Biochemist: The target is a bacterial flavin reductase family protein: MSNINEFDPALGKIPSGIFILTIGTGDRATGMLASWVMQAGFEPPMVTVAVKQGRYVCDWLTEGQPFVLNLVGDGQTEFLKHFGKGFEPGVAAFEGVETKNCRTGVPMLSAALGYLECEPAGHVDSSDHRVFVARVVRGALTSDAEPMVHVRKSGAHY

The starting minibinder is: GLAEFAEAIDEALEEGPDALAAVRGVLELFRGHDLLSEEEIAEAEAEFERLVEERGITDEEELRAAADQFLIDFAMSYQDEYGNFN

In silico complex, binder last:
Amino acid sequence: MSNINEFDPALGKIPSGIFILTIGTGDRATGMLASWVMQAGFEPPMVTVAVKQGRYVCDWLTEGQPFVLNLVGDGQTEFLKHFGKGFEPGVAAFEGVETKNCRTGVPMLSAALGYLECEPAGHVDSSDHRVFVARVVRGALTSDAEPMVHVRKSGAHY
Amino acid sequence: GLAEFAEAIDEALEEGPDALAAVRGVLELFRGHDLLSEEEIAEAEAEFERLVEERGITDEEELRAAADQFLIDFAMSYQDEYGNFN
């Protein structure tokens, strides 16, 4: 994939973590690979999450549905392979993946490095994405592993 | 999409003779889909070799883990508009 702008290589050097955003309950529950996640406040603890407009997950976040950010550990490529393929609404997204439900019924990934239970608290449109601000209401690290770090060659793609 | 390449990566790493062969085989799949030129494949192979050298990786299991990560990162760059990333 080629650069569109001369500064795309610089954008690509902005490092990110890798997360699986899980949302919905029961038969509607799904998961999405997410890398545009940033801590955004201390009191209360806040994060931002950018999601492409037009995705149904974007609509669910806009409606205020609670979600979980499951931290992906270094070497956990199976999460990328499983969740990166995408799931249409209503398709079972967790076959072969061990989960637990948090209090809201949203799945949490048992094997993740950790998790952050989040409640949307507003958003701003950022061109083709929507940037959600969300309150972190519970969470933990569940492993001693290091986080997976994602750095791109170009900012023209994820 | 990413699902096709994810399966190819797993197959190449499980069935191939070594990590470098797996990298070459999956990059050739990208070329077969017109996603990479021969020059871009050579650059990607050289990049993997540099990564291995810089990190001092000599164990085959570590080489396979590095190849796995390298290839999945590479494949993520070619998700279609409806890919499940952000």
């Amino acid at each position: 994939m080629s650069n569109i702008n001369e500064f795309d290589p610089a954008l690509g050097k902005i490092p990110s973590g890798i997360f699986i955003l899980t949302i919905g309950t029961g038969d509607r529950a799904t998961g999405m690979l997410a890398s545009w996640v940033m801590q955004a406040g201390f009191e209360p603890p806040m994060v931002t999450v950018a999601v492409k407009q037009g995705r149904y997950v974007c609509d669910w976040l806009t409606e205020g549905q609670p979600f979980v950010l499951n931290l992906v550990g270094d070497g956990q490529t199976e999460f990328l392979k499983h969740f990166g393929k995408g799931f249409e609404p209503g398709v079972a997204a967790f076959e072969g993946v061990e989960t637990k439900n948090c209090r809201t019924g949203v799945p949490m990934l048992s094997a993740a490095l950790g998790y952050l239970e989040c409640e949307p608290a507003g958003h701003v449109d950022s061109s083709d994405h929507r940037v959600f601000v969300a309150r972190v209401v519970r969470g933990a690290l569940t492993s001693d592993a290091e986080p997976m770090v994602h750095v791109r060659k170009s900012g023209a793609h994820y | 999409g990413l699902a096709e390449f994810a399966e190819a990566i797993d197959e190449a790493l499980e069935e191939g003779p070594d990590a470098l062969a797996a990298v070459r085989g999956v990059l050739e799949l990208f070329r077969g889909h017109d996603l990479l030129s021969e020059e871009e494949i050579a650059e990607a192979e050289a990049e993997f070799e540099r990564l291995v050298e810089e990190r001092g990786i000599t164990d085959e299991e570590e080489l396979r883990a590095a190849a796995d990560q390298f290839l999945i990162d590479f494949a993520m760059s070619y998700q279609d508009e409806y890919g499940n990333f952000n």

All structures and binding effects here are computed predictions, not measurements.

What happens with D68A, Q69Y, N84I and N86M?

Structural biologist: On the binder's fourth helix, Asp68 and Gln69 touch target Thr77, and Asp68 forms a salt bridge with target Lys81. In the tail, Asn84 and Asn86 hydrogen-bond to the target's backbone. The modelled interface deteriorates sharply, leaving no reliable pose. Losing those polar side chains is a plausible cause.

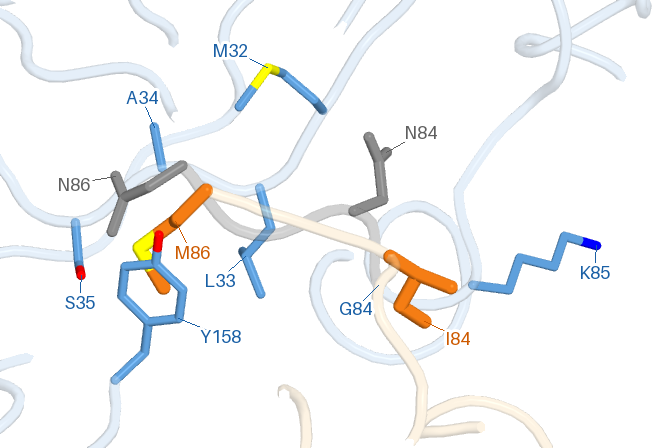
N86M and N84I near target Leu33, Ser35 and Gly84, with old side chains gray, new ones orange and target residues blue. Only one of the repeated predictions is pictured each time, with dashes for its possible hydrogen bonds; the text follows the consensus of the predictions, so the two can differ.

Biochemist: What about D10W with S77Q?

Structural biologist: Asp10, on the first helix, pairs with target Lys81 but lies near target Glu78. Binder Ser77 hydrogen-bonds to target His157. This variant ranks far lower and cannot be placed confidently. Tryptophan may fit poorly among those charges.

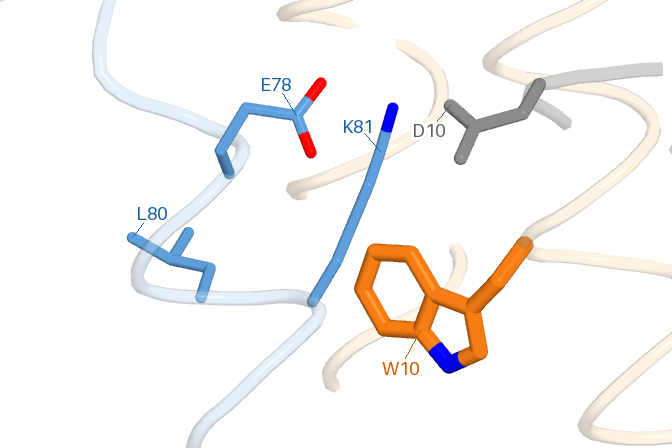
D10W laid onto the earlier design's pose, near target Glu78 and Lys81.

Biochemist: And G83A with N86Q?

Structural biologist: Binder Gly83 hydrogen-bonds through its backbone to target Arg55, while Asn86 bonds to target Ser35 and Trp36. The pair is predicted to weaken binding. Ala83 and Gln86 both lose backbone bonds to Arg55, although binder Asn84 gains a bond there. The tail may need glycine's flexibility or asparagine's shorter reach.

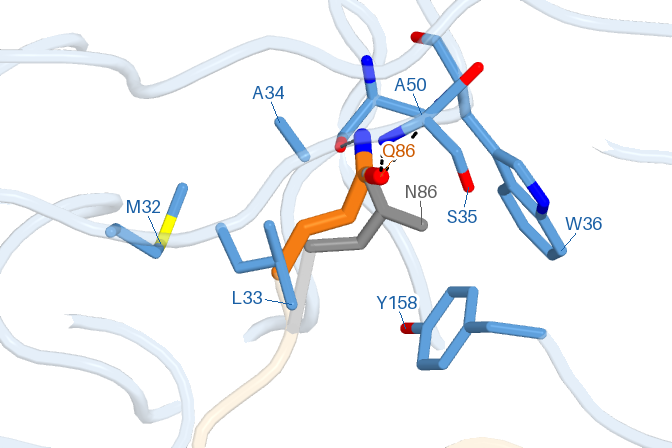
N86Q beside target Ser35, Trp36 and Ala50.

Biochemist: How do S77E and F85I fare?

Structural biologist: Ser77 touches target His157, and binder Phe85 sits against target Ile18, Leu33, Ala34, Ser35 and Tyr158. The modelled interface improves, making this the working design. Glu77 reaches target Arg152 and the Lys153 backbone, a basic stretch that should suit an acid. Ile85 retains Leu33 and Tyr158, and binder Met76 and Tyr82 gain packing. Either substitution could be responsible.

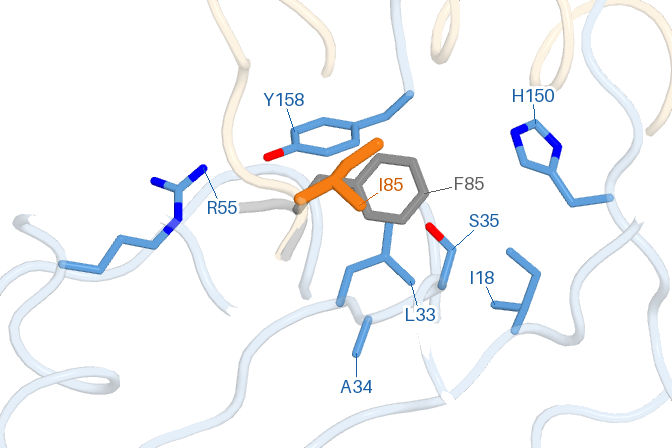
F85I among target Ile18, Leu33 and Tyr158.

Biochemist: What do L2M, D68E, F74R and Y82R do?

Structural biologist: Leu2 touches target Gly84, Asp68 holds target Thr77 and Lys81, and Phe74 lies against target Lys153. Tyr82 meets target Lys52, Asp128 and Tyr158. The variant ranks lower. Met2 and Glu68 keep their partners, but Arg82 has no stable contact and Arg74 puts positive charge beside Lys153, so the arginines are the likelier culprits.

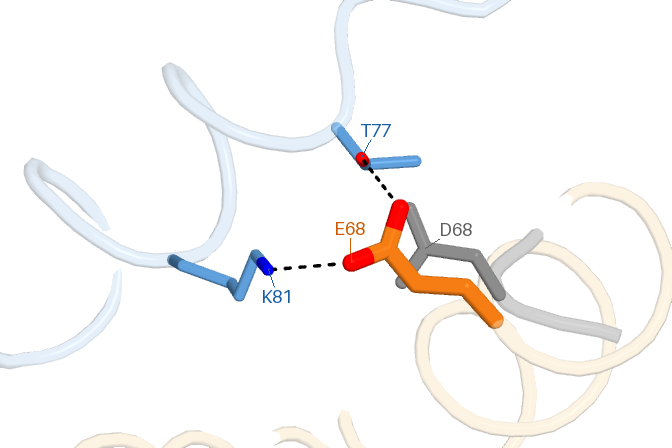
D68E beside target Thr77 and Lys81.

Biochemist: Suppose D68Q is combined with I85F?

Structural biologist: Asp68 has its salt bridge to target Lys81, and Ile85 contacts target Leu33 and Tyr158. This is expected to be a much weaker binder, with no dependable pose. Since the starting design docks with Phe85, I suspect the lost charge at 68.

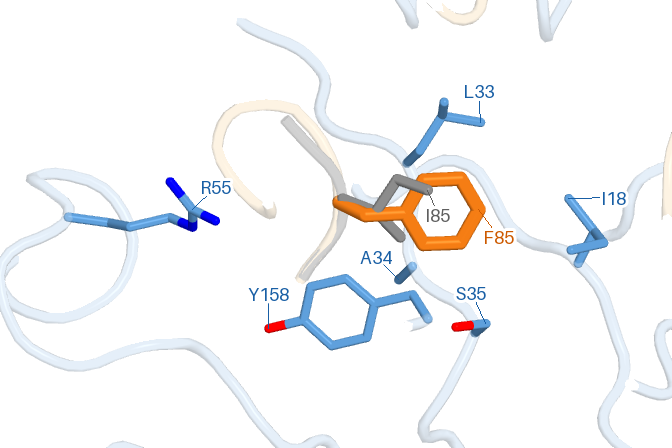
I85F near target Ile18, Leu33 and Tyr158.

Biochemist: What about I9N, D68V, Y82Q and I85V?

Structural biologist: Ile9 only grazes target Lys81, Asp68 pairs with it, and Tyr82 and Ile85 both lean on target Tyr158. Together the substitutions are predicted to weaken binding greatly, and the pose becomes uncertain. Removing the acid while shrinking tail side chains may loosen both patches.

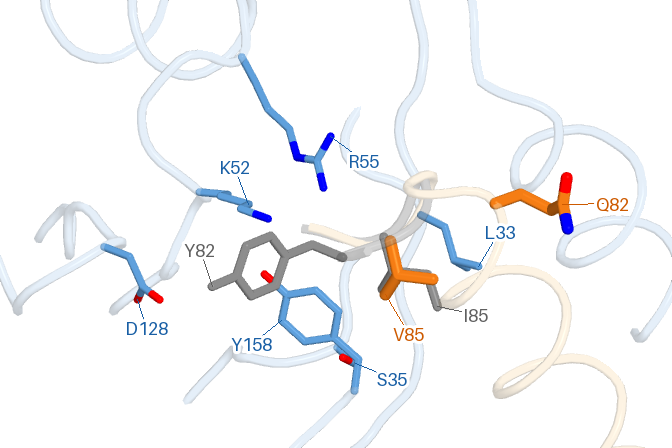
I85V and Y82Q near target Leu33, Lys52, Asp128 and Tyr158.

Biochemist: And E47G, Q79E, I85F and N86H?

Structural biologist: Glu47, on the third helix, pairs with target Lys153, while loop residue Gln79 has no steady partner. Ile85 and Asn86 nestle around target Leu33 and Tyr158. The modelled interface deteriorates markedly. Gly47 loses the salt bridge and Glu79 finds no partner. Phe85 and His86 still make extensive contacts, but binder Tyr82 and Asn84 lose some, perhaps because the rings displace the tail.

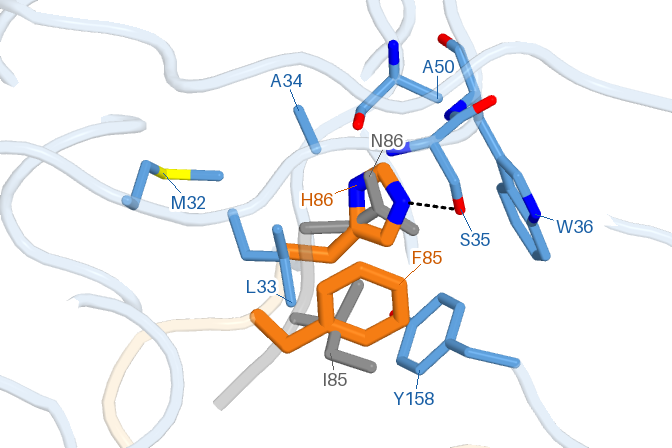
N86H and I85F near target Leu33, Ser35, Trp36 and Tyr158.

Biochemist: How about L2Q, A3N, D10N and N86E?

Structural biologist: Leu2, Ala3 and Asp10 touch target Gly84, Lys85 and Lys81 respectively, and Asn86 bonds to the target backbone at Ser35 and Trp36. The variant ranks far lower, without a trustworthy pose. Asn10 cannot form a salt bridge, and glutamate lacks asparagine's hydrogen-bond donor; either could matter.

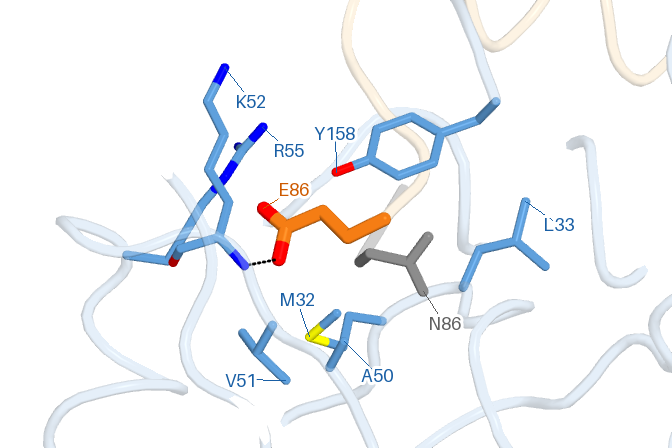
N86E near target Leu33, Lys52 and Arg55.

Biochemist: What comes of E47L with I85W?

Structural biologist: Glu47 pairs with target Lys153, and Ile85 rests on target Leu33 and Tyr158. A weaker binder is expected. Leu47 loses the salt bridge, while Trp85 adds target Ile18, Ser35 and His150. Binder Tyr78 and Asn84 lose hydrogen bonds, so the bulky ring may gain contacts at its neighbours' expense.

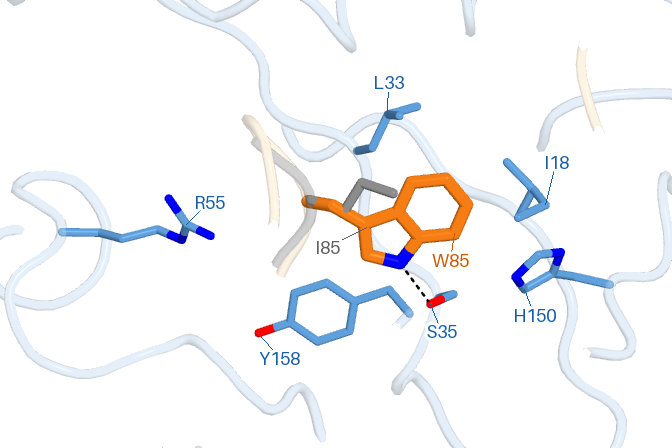
I85W among target Ile18, Leu33, Ser35 and His150.

Biochemist: And Q69N, I72V and D73Q?

Structural biologist: All sit on the fourth helix. Gln69 touches target Thr77, Ile72 covers target Thr77, Leu80 and Lys81, and Asp73 just brushes target His150. The combination is predicted to strengthen binding and becomes the working design. Asn69 makes only light contact, and Val72 keeps the same partners. Gln73 lies against target Met148 and hydrogen-bonds to His150 and the Val149 backbone. Its longer, neutral amide probably helps, though it is never changed alone.

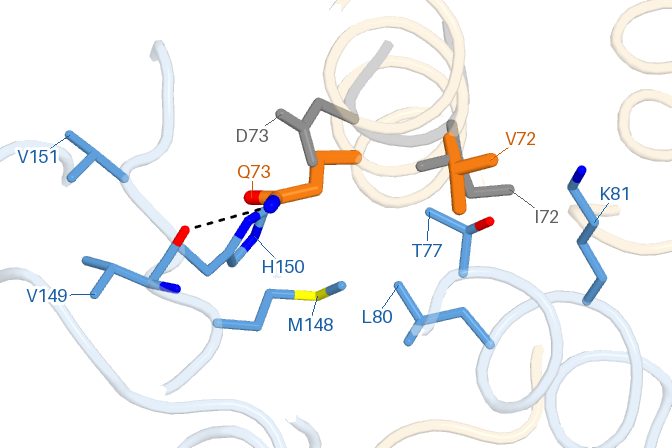
I72V and D73Q facing target Thr77, Leu80, Val149 and His150.

Biochemist: What happens with D10L, N69F, E77L and N86H?

Structural biologist: Asp10 pairs with target Lys81, Asn69 skims target Thr77, Glu77 bonds to the target's Lys153 backbone, and Asn86 bonds to target Ser35. The modelled interface deteriorates severely, and no convincing pose emerges. Leucines cannot replace the acids' polar bonds, which may contribute.

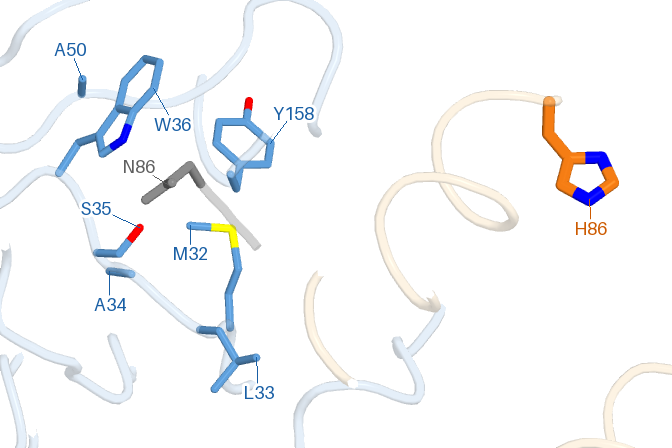
N86H laid onto the earlier design's pose, near target Ser35, Trp36 and Tyr158.

Biochemist: What about A3W, G16E, F30M and E47L?

Structural biologist: Ala3 touches target Lys85 and Glu47 pairs with target Lys153. Gly16, in a loop, and Phe30, on the second helix, have no lasting target contact. This variant ranks higher and becomes the working design. Trp3 only grazes the target, the other new residues make no steady contact, and binder Glu40 gains a bond to the target's Met1 backbone. The contacts explain little of the gain, but the Glu47 salt bridge appears dispensable.

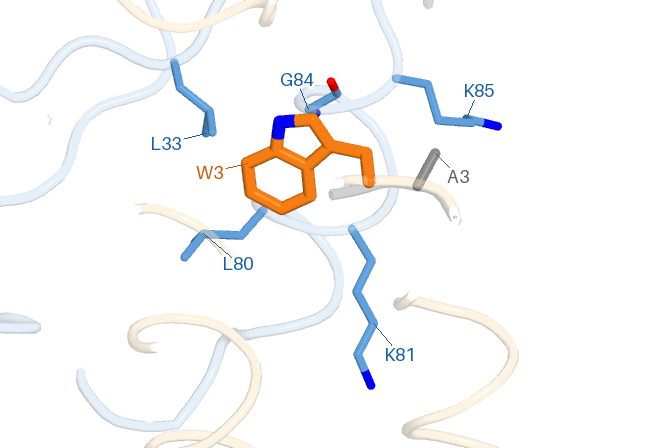
A3W near target Lys81, Gly84 and Lys85.

Biochemist: And E40K with M76S?

Structural biologist: Glu40, on the third helix, has that bond to target Met1, and Met76, on the fourth, fits against target Ile18 and His150. The result is expected to be a far weaker binder. Lys40 loses the bond, Ser76 scarcely reaches His150, and binder Gln73 loses packing there too. Serine probably leaves a gap that methionine fills, though the charge reversal may share the blame.

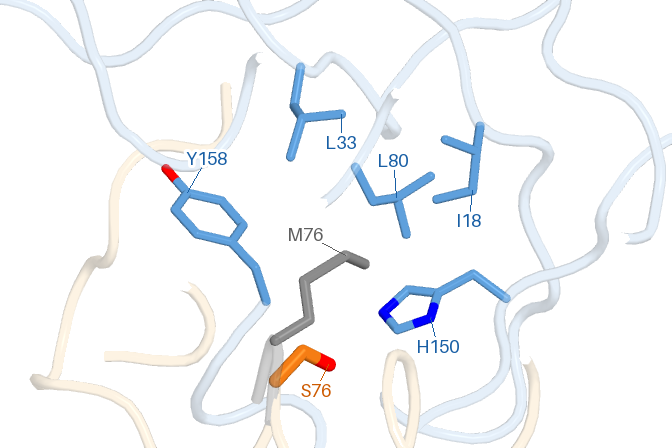
M76S near target Ile18, Leu80 and His150.

Biochemist: How do I9E, D10R and Y78M fare?

Structural biologist: Ile9 brushes target Lys81, Asp10 pairs with it, and Tyr78 touches target Met1. These substitutions are predicted to weaken binding substantially. Glu9 now pairs with Lys81, Arg10 pairs with target Glu78 but lies near the like-charged Lys81, and Met78 still touches Met1. The contacts hardly explain so large a drop; replacing Ile9 may disturb the binder's own packing.

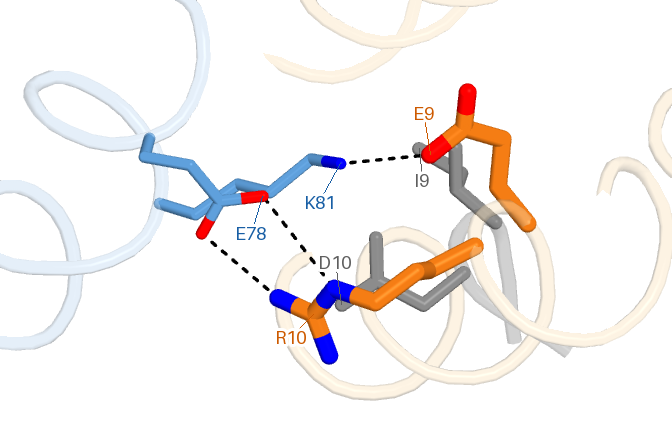
D10R and I9E beside target Glu78 and Lys81.

Biochemist: Which design is best overall?

Structural biologist: The one carrying A3W, G16E, F30M, E47L, Q69N, I72V, D73Q, S77E and F85I. It ranks far higher than the start, with a confidently modelled interface: GLWEFAEAIDEALEEEPDALAAVRGVLELMRGHDLLSEEEIAEAEALFERLVEERGITDEEELRAAADNFLVQFAMEYQDEYGNIN

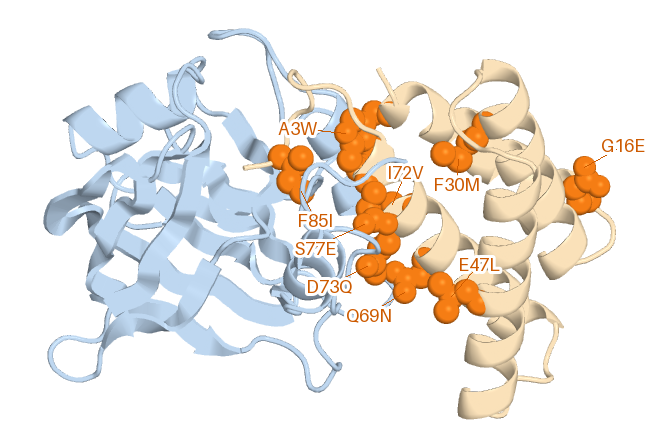
The whole final complex, target pale blue and binder pale orange, with side chains that differ from the start as orange spheres.

Biochemist: So what does this target want from a binder?

Structural biologist: The predictions favor a fourth helix and tail that carry most of the interface, with the caution that substitutions always come in groups. They favor acids at binder positions 10 and 68 facing target Lys81, a compact hydrophobic residue at 72 against target Leu80, and a long one at 76 reaching target Ile18. Gln73 offers an amide to target Val149 and His150, and Glu77 suits the target's basic Arg152 and Lys153.

In the tail, they favor Tyr82, flexible Gly83, medium-sized hydrophobic Ile85 against target Leu33 and Tyr158, and asparagines at 84 and 86 bonding to the target's backbone. Every variant replacing Asp10, Asp68 or Asn86 ranks lower. The predictions also argue against a large ring at 85, a small polar residue at 76, and positive charge beside target Lys81 or Lys153.